Student: The target is a DUF4142 domain-containing protein from Chitinophaga. Its site is a mostly helical surface where charged and polar side chains surround a small hydrophobic patch.

The target sequence: MKKTTFFVVVLLGIGMLSSCGNNTQHNRQRETPAESAEAINKADKSIDSLSASFAVNAADDGMMEVAMGKLALEKATDPRVKAFATMSVNDRTKINEELKAIAEKRKIALPSDLSAAGMKAIDKLSQKSGKRFEKEYIAEMVDNHDLDVKDFNNAASNLESISMREWARKTLPIVMMHLDSARAIKNAQ

The starting 66-residue minibinder: SPHQTFLARVAAQSFFVYRRAHRIVKAGEGDDDPSETVALLRRLFGRQPDTLRRELRRVERDLAAQ

Folding the sequences together gives this model.
Amino acid sequence: MKKTTFFVVVLLGIGMLSSCGNNTQHNRQRETPAESAEAINKADKSIDSLSASFAVNAADDGMMEVAMGKLALEKATDPRVKAFATMSVNDRTKINEELKAIAEKRKIALPSDLSAAGMKAIDKLSQKSGKRFEKEYIAEMVDNHDLDVKDFNNAASNLESISMREWARKTLPIVMMHLDSARAIKNAQ
Amino acid sequence: SPHQTFLARVAAQSFFVYRRAHRIVKAGEGDDDPSETVALLRRLFGRQPDTLRRELRRVERDLAAQ
Repeated sequence: MKKTTFFVVVLLGIGMLSSCGNNTQHNRQRETPAESAEAINKADKSIDSLSASFAVNAADDGMMEVAMGKLALEKATDPRVKAFATMSVNDRTKINEELKAIAEKRKIALPSDLSAAGMKAIDKLSQKSGKRFEKEYIAEMVDNHDLDVKDFNNAASNLESISMREWARKTLPIVMMHLDSARAIKNAQ
Repeated sequence: SPHQTFLARVAAQSFFVYRRAHRIVKAGEGDDDPSETVALLRRLFGRQPDTLRRELRRVERDLAAQ
């Protein structure tokens, strides 16, 4: 069964069964940076919830991609992989700074550190070396950028914030070029 | 229309949640103990009913203003 089908079914099921009571308090012993940002944004009713969701996701993902790219600059030997990692780090650092500036103007809280899942993904990648590292890094970049294209299209179409929509539209071609570059490397591996 | 806007926003929010869930599941693949993955998914999904309620109230306010 495709993972996309599984998640859609789970999300729809949660929506239909959402009256199960309030259990969120017992889960607050140790909030992740993304959860802390989400809580701040939820407390401010003037913040567009969809823009906040996009921004928190994009910030977390962007930090992960920069960290993985820096790891690839350290560990990869294939010149194509190193060139991609250089481009990815440079462009994504700029994208992350732009997102931070827009979020600050809109009073949207962003995570300041990677999520637990993001840290775990980087740790698992770091355990690999040689060609296996390079193959896994590029596979992660293809998979993640495929989802980024969908995220940025979704944001460009549906966010209420004009500045966030236009930024997503401007950024989308860069994400698409990164995806194409990663795919070209993957196909040659 | 307000209800078309609501449906589009629910779909968009659902994809952003899917993106978070996808990262959690993928990071946990191959683990001997899935308990951390399950806990993160439970927290992610447990936070979503509040988001949907906020969007519904928004539609209600927009309709009342017409």

How is each mutant judged?

Tutor: Against the template, the best design so far. All structures and binding outcomes here are computed predictions, not measurements.

Student: What about R47Y? In the binder's second helix, Arg47 forms salt bridges with target Glu31, Glu35 and Glu38.

Tutor: The mutant is a far poorer predicted binder, with no reliable placement on the target. Neutral tyrosine probably cannot replace a positive charge beside this acidic cluster.

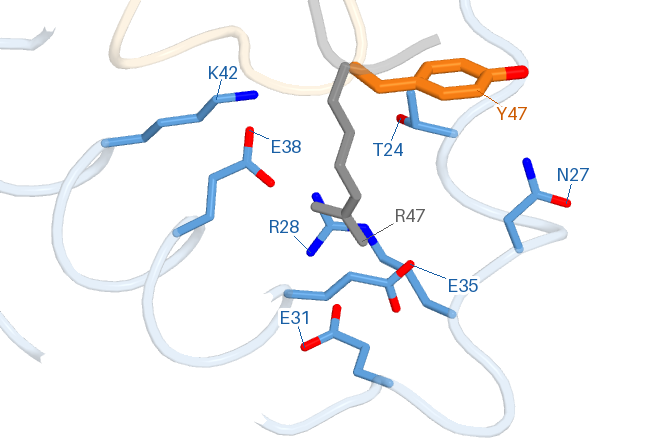
R47Y overlaid on the template's pose near target Glu31, Glu35 and Glu38, with the old side chain gray, the new orange and target residues blue. These views use one predicted model apiece and draw its polar contacts as dashes; the text follows the consensus of the predictions, so the two can differ.

Student: And F16L+T51F+L56A? First-helix Phe16 contacts target Leu50, Ser53, Phe54, Asn57, Asp151 and Asn154. On the second helix, Thr51 grazes target Ser49, and Leu56 has no steady partner.

Tutor: This is a better predicted binder and becomes the template. The pose shifts, with Leu16 against target Ser53, Phe54 and Asn57, while Phe51 and Ala56 make no lasting contact. Leucine may fit the patch better, but no single mutation can take the credit.

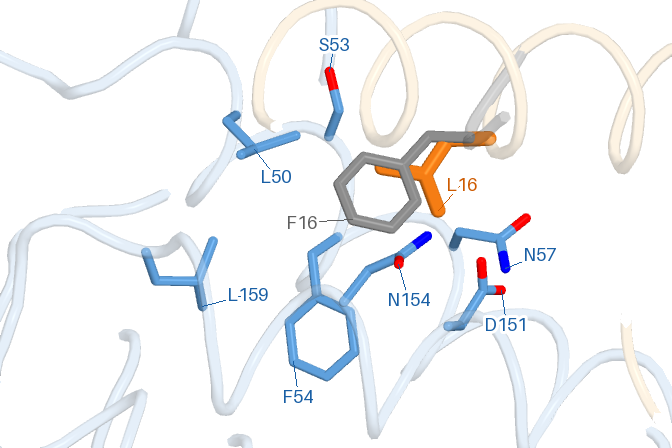
F16L beside target Ser53, Phe54 and Asn57.

Student: What does A12T do? First-helix Ala12 rests against target Leu50 and Asn154.

Tutor: It gives a much poorer predicted binder. Thr12 hydrogen-bonds to target Asn154, but the binder shifts, separating its Gln13 and Leu16 from target Ser53 and Asn57. The branched side chain may displace the helix.

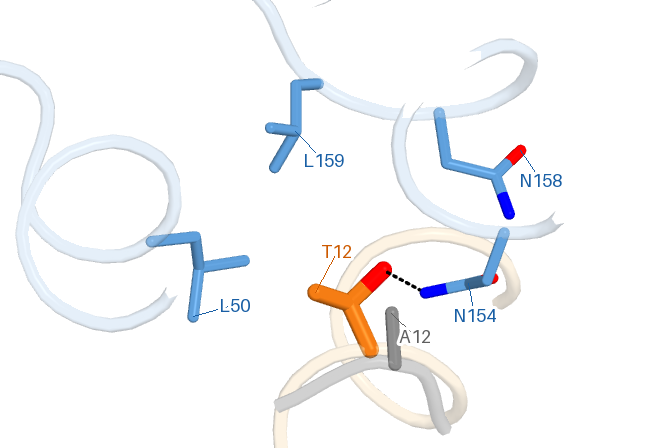
A12T near target Leu50, Asn154 and Asn158.

Student: How about A11D+A12T+H22R? Along the same helix as Ala12, Ala11 has no regular partner and His22 brushes target Leu147.

Tutor: A far poorer predicted binder results, without a dependable pose. Threonine or an added negative charge could be responsible, but there are no contacts to tell us.

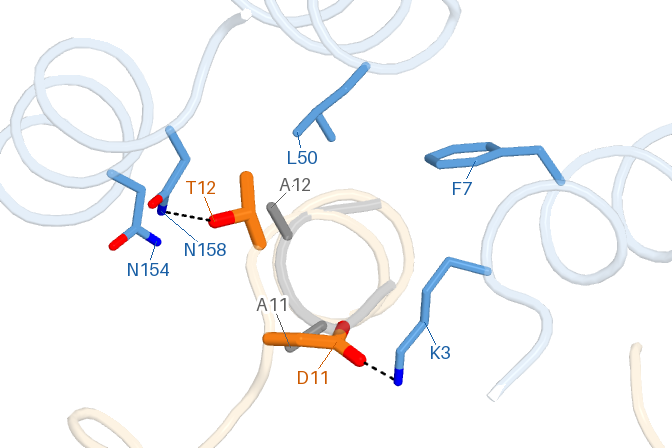
A12T and A11D with target Phe7, Leu50 and Asn154.

Student: And S14M+A27R+R54F? First-helix Ser14 meets target Phe6, Phe7 and Val10. Ala27 lies against target Ala117 and Lys120, its backbone bonding to Lys124. Second-helix Arg54 has no stable contact.

Tutor: This is a much poorer predicted binder, and its placement is uncertain. Larger side chains at 14 and 27 may crowd close-fitting spots.

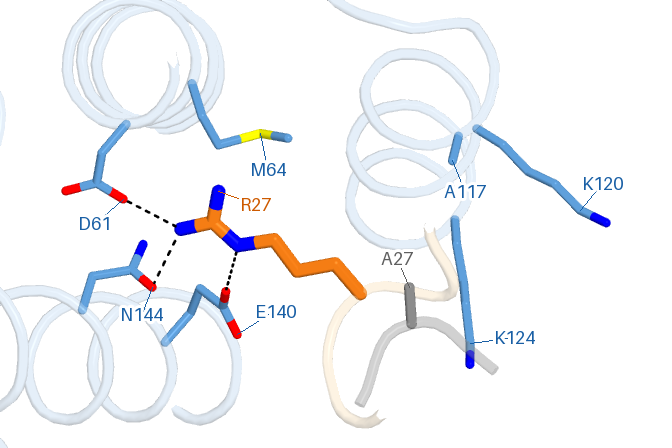
A27R near target Ala117, Lys120 and Lys124.

Student: What of A8F+D31F+R53Q? First-helix Ala8 skims target Asn158, loop residue Asp31 pairs with target Lys120 and Lys124, and second-helix Arg53 lacks a steady partner.

Tutor: The combination is a far poorer predicted binder with no convincing pose. Losing the loop's salt bridges is one plausible cause.

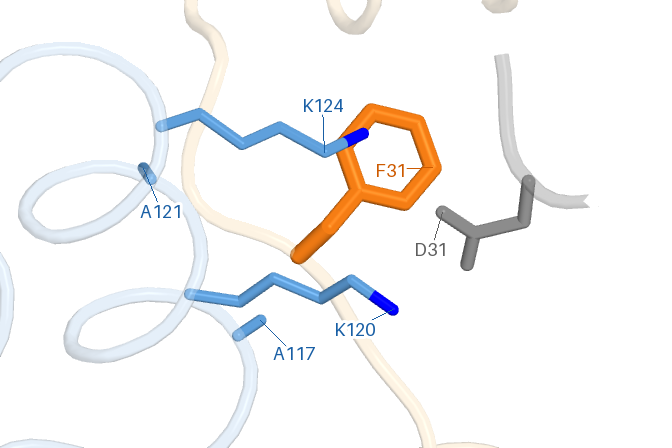
D31F overlaid on the template's pose near target Lys120 and Lys124.

Student: And R9S+S14I+A27Q? First-helix Arg9 pairs with target Asp48 and Glu160, also contacting Leu50 and the Asn158 backbone. Binder Ser14 and Ala27 sit as before.

Tutor: It is a much poorer predicted binder and cannot be placed reliably. Serine lacks arginine's reach and charge, though added bulk at 14 and 27 may also matter.

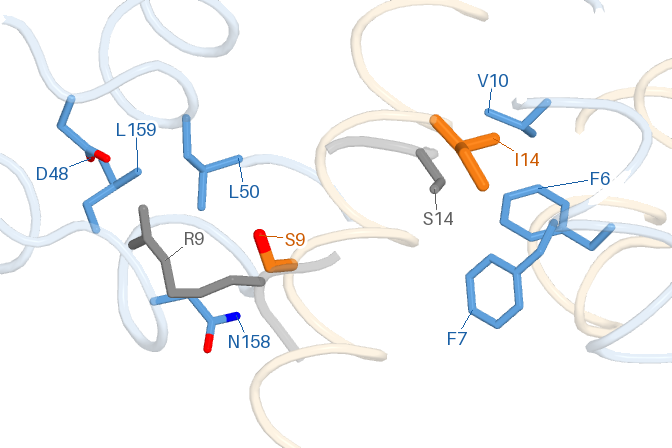
R9S and S14I overlaid on the template's pose near target Phe7, Asp48 and Leu50.

Student: What happens with L16A+I24W+L40M? Leu16 covers the patch at target Phe54, first-helix Ile24 grazes target Leu17 and Ala117, and second-helix Leu40 meets target Met16.

Tutor: They make a far poorer predicted binder, with no trustworthy pose. Alanine might leave a gap, or tryptophan might be too large.

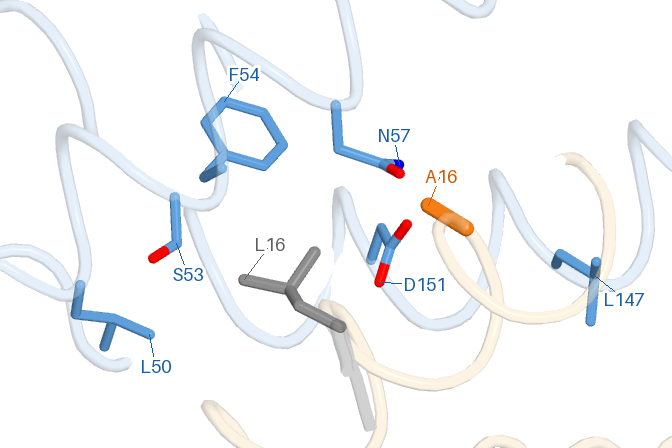
L16A overlaid on the template's pose near target Ser53, Phe54 and Asn57.

Student: And R9H+R23L+D31E? Binder Arg9 and Asp31 make the salt bridges described, while first-helix Arg23 pairs with target Glu140 and contacts Met64, Ala117 and Asn144.

Tutor: This mutant is a much poorer predicted binder. Its pose is unresolved, perhaps because removing the arginines weakens attraction to the target's acidic residues.

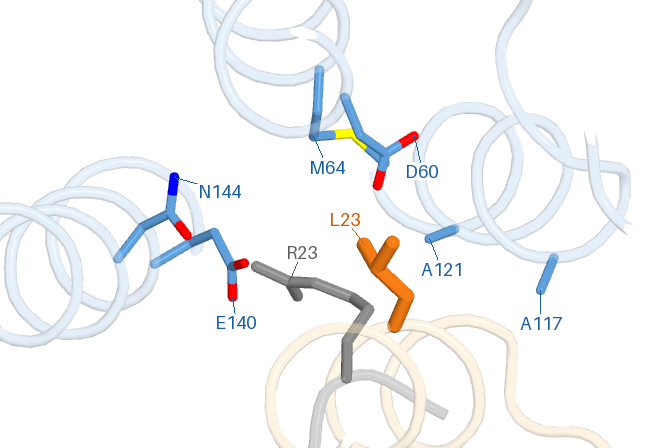
R23L near target Met64, Glu140 and Asn144.

Student: What about A12T+H22R? Ala12 still rests on target Leu50 and Asn154, and His22 brushes target Leu147.

Tutor: The pair gives a better predicted binder, which becomes the template. In a shifted pose, Arg22 forms a salt bridge with target Asp143, while Thr12 keeps alanine's packing and hydrogen-bonds to target Asn158. Since A12T alone hurts, Arg22 may support a pose that accommodates threonine. The earlier A11D+A12T+H22R differs only by Asp11, which is therefore harmful in this setting.

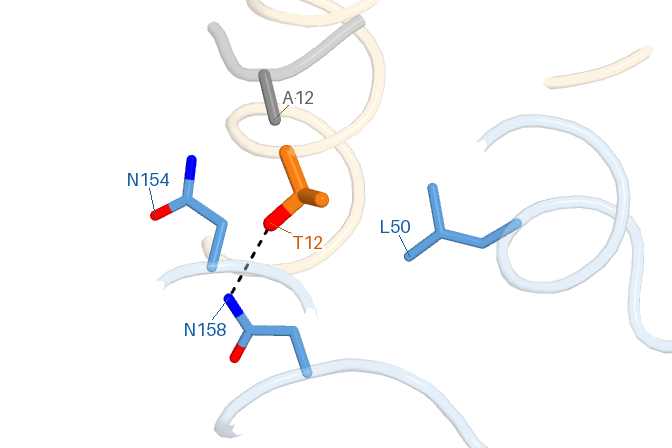
A12T beside target Leu50, Asn154 and Asn158.

Student: And E36Q+L41F+F45W, on the second helix? Glu36 skims target Gln29 and Lys120, while Leu41 and Phe45 lean on target Ile14.

Tutor: It is about as good a predicted binder, so the template stays. The pose shifts and none of the new side chains holds a contact, suggesting the old contacts contribute little.

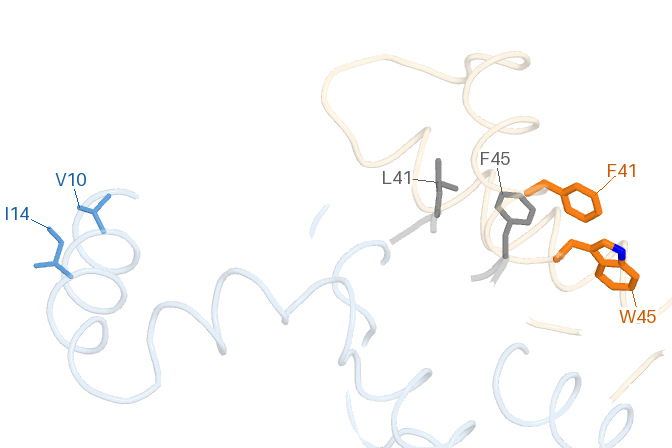
F45W and L41F with target Val10 and Ile14.

Student: How does R20K+E55H fare? First-helix Arg20 pairs with target Glu38 and hydrogen-bonds to Asn57. Second-helix Glu55 sits near the target's similarly charged Asp48.

Tutor: It is a far poorer predicted binder. The pose moves, Lys20 hardly reaches target Asn57, and His55 has no steady partner. Lysine keeps the charge, so arginine's broader hydrogen bonding may matter, though its effect is not isolated.

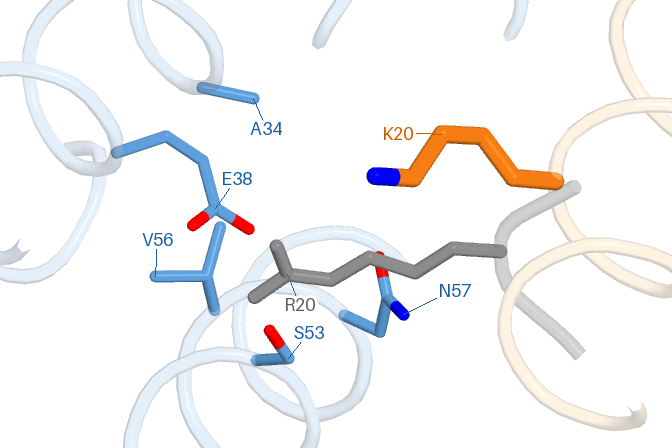
R20K near target Glu38 and Asn57.

Student: And H3F+L16F? His3, early in the first helix, has no stable contact, while Leu16 lies on target Ser53, Phe54 and Asn57.

Tutor: That yields a much poorer predicted binder. Phe3 grazes the target's N-terminal stretch, Phe16 moves onto target Glu38 and Asn57, and Arg9 loses target Asp48 and Leu50. The larger ring at 16 may push the helix aside.

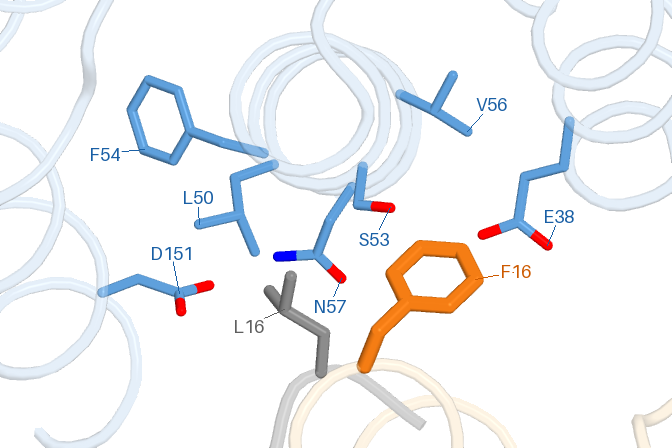
L16F with target Glu38, Phe54 and Asn57.

Student: What about Q13R+L16F? A turn from Leu16, Gln13 touches target Leu50 and hydrogen-bonds to Ser53.

Tutor: This too is a far poorer predicted binder. Arg13 finds no lasting partner, and although Phe16 covers target Leu50, Ser53 and Phe54, Arg9 and Thr12 lose their bonds to target Asn158. Both L16F mutants point toward leucine fitting better, but neither isolates it.

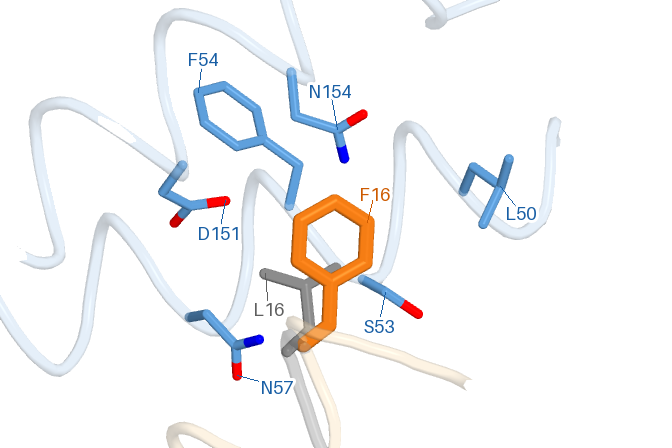
L16F beside target Leu50, Ser53 and Phe54.

Student: And T12R+E36K+R58K? Thr12 contacts target Leu50, Asn154 and Asn158, Glu36 skims target Gln29 and Lys120, and second-helix Arg58 pairs with target Glu160.

Tutor: The result is a much poorer predicted binder. None of the replacements holds a contact, and binder Arg9 loses its grip near target Asp48. Arginine may be too long for position 12.

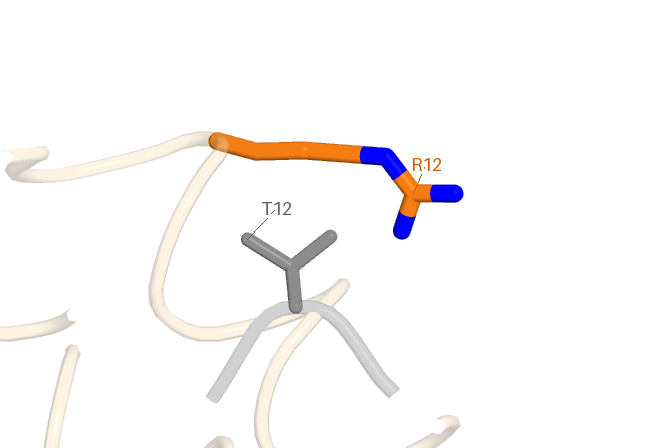
T12R with the template overlaid on the new pose and no target residue near enough to draw.

Student: What of R20Y+R43Q? Arg20 engages target Glu38 and Asn57. Second-helix Arg43 pairs with target Glu35 and bonds to the target backbone at Gln29 and Arg30.

Tutor: It is a far poorer predicted binder. Tyr20 still touches target Asn57 and Gln43 touches target Glu35, but their salt bridges vanish, as does Arg47's with target Glu38. Packing apparently cannot replace charge pairing here.

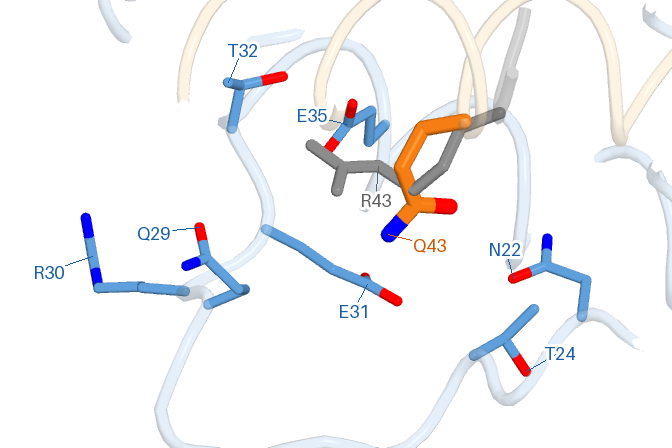
R43Q near target Gln29, Arg30 and Glu35.

Student: And P49R? Second-helix Pro49 has no steady target contact.

Tutor: This is a better predicted binder and the new template. Arg49 has no regular partner either. Binder Arg47 gains packing against target Glu38 while some first-helix contacts disappear, so contacts do not clearly explain the gain. Removing proline might steady the helix.

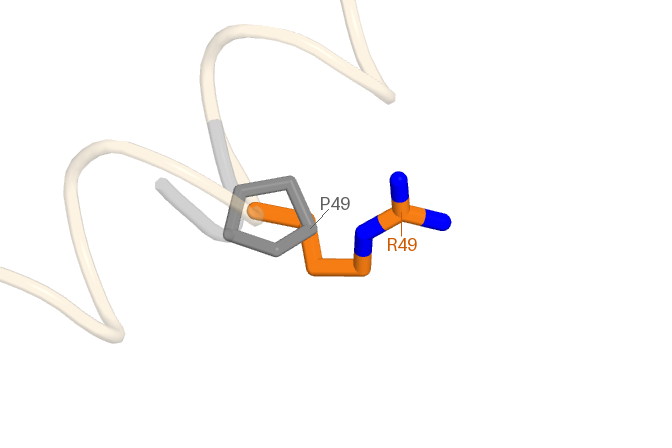
P49R, with no target residue near enough to draw.

Student: Which design is best overall?

Tutor: That template, carrying A12T+F16L+H22R+P49R+T51F+L56A. It is a far better predicted binder than the start, with a confidently modelled interface.

Its sequence: SPHQTFLARVATQSFLVYRRARRIVKAGEGDDDPSETVALLRRLFGRQRDFLRREARRVERDLAAQ

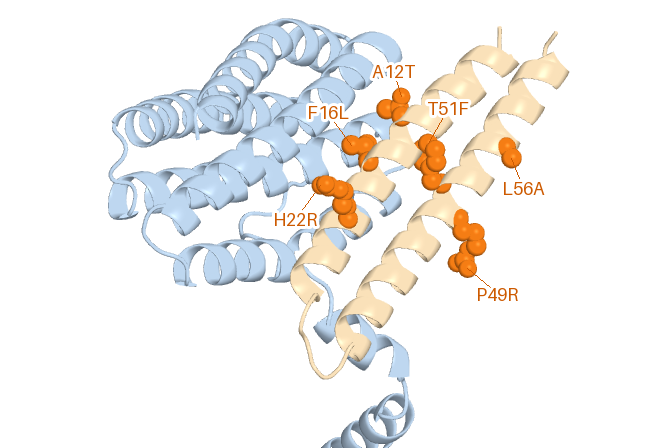
The final complex, with the target pale blue, the binder pale orange and mutated side chains as orange spheres.

Student: So what does this target want from a binder?

Tutor: The predictions favor a closely fitted first helix surrounded by salt bridges. In the middle, binder Leu16 covers target Phe54, Phe15 lies on target Leu147, and Gln13 hydrogen-bonds to target Ser53. Position 12 suits a small side chain, with threonine favored only alongside Arg22.

Around them, binder arginines meet target acids: Arg9 with Asp48, Arg19 with Asp61, Asp148 and Asp151, Arg20 and Arg23 with Asp60, and Arg22 with Asp143. The second helix adds Arg43 and Arg47 at target Glu35 and Arg58 at target Glu160, and does better with arginine than proline at 49. In the loop, Asp31 complements target Lys120.

The predictions argue against neutralizing those charges, placing aspartate at 11, resizing Leu16, or adding bulk at 14 and 27, although most of these warnings come from combined mutations.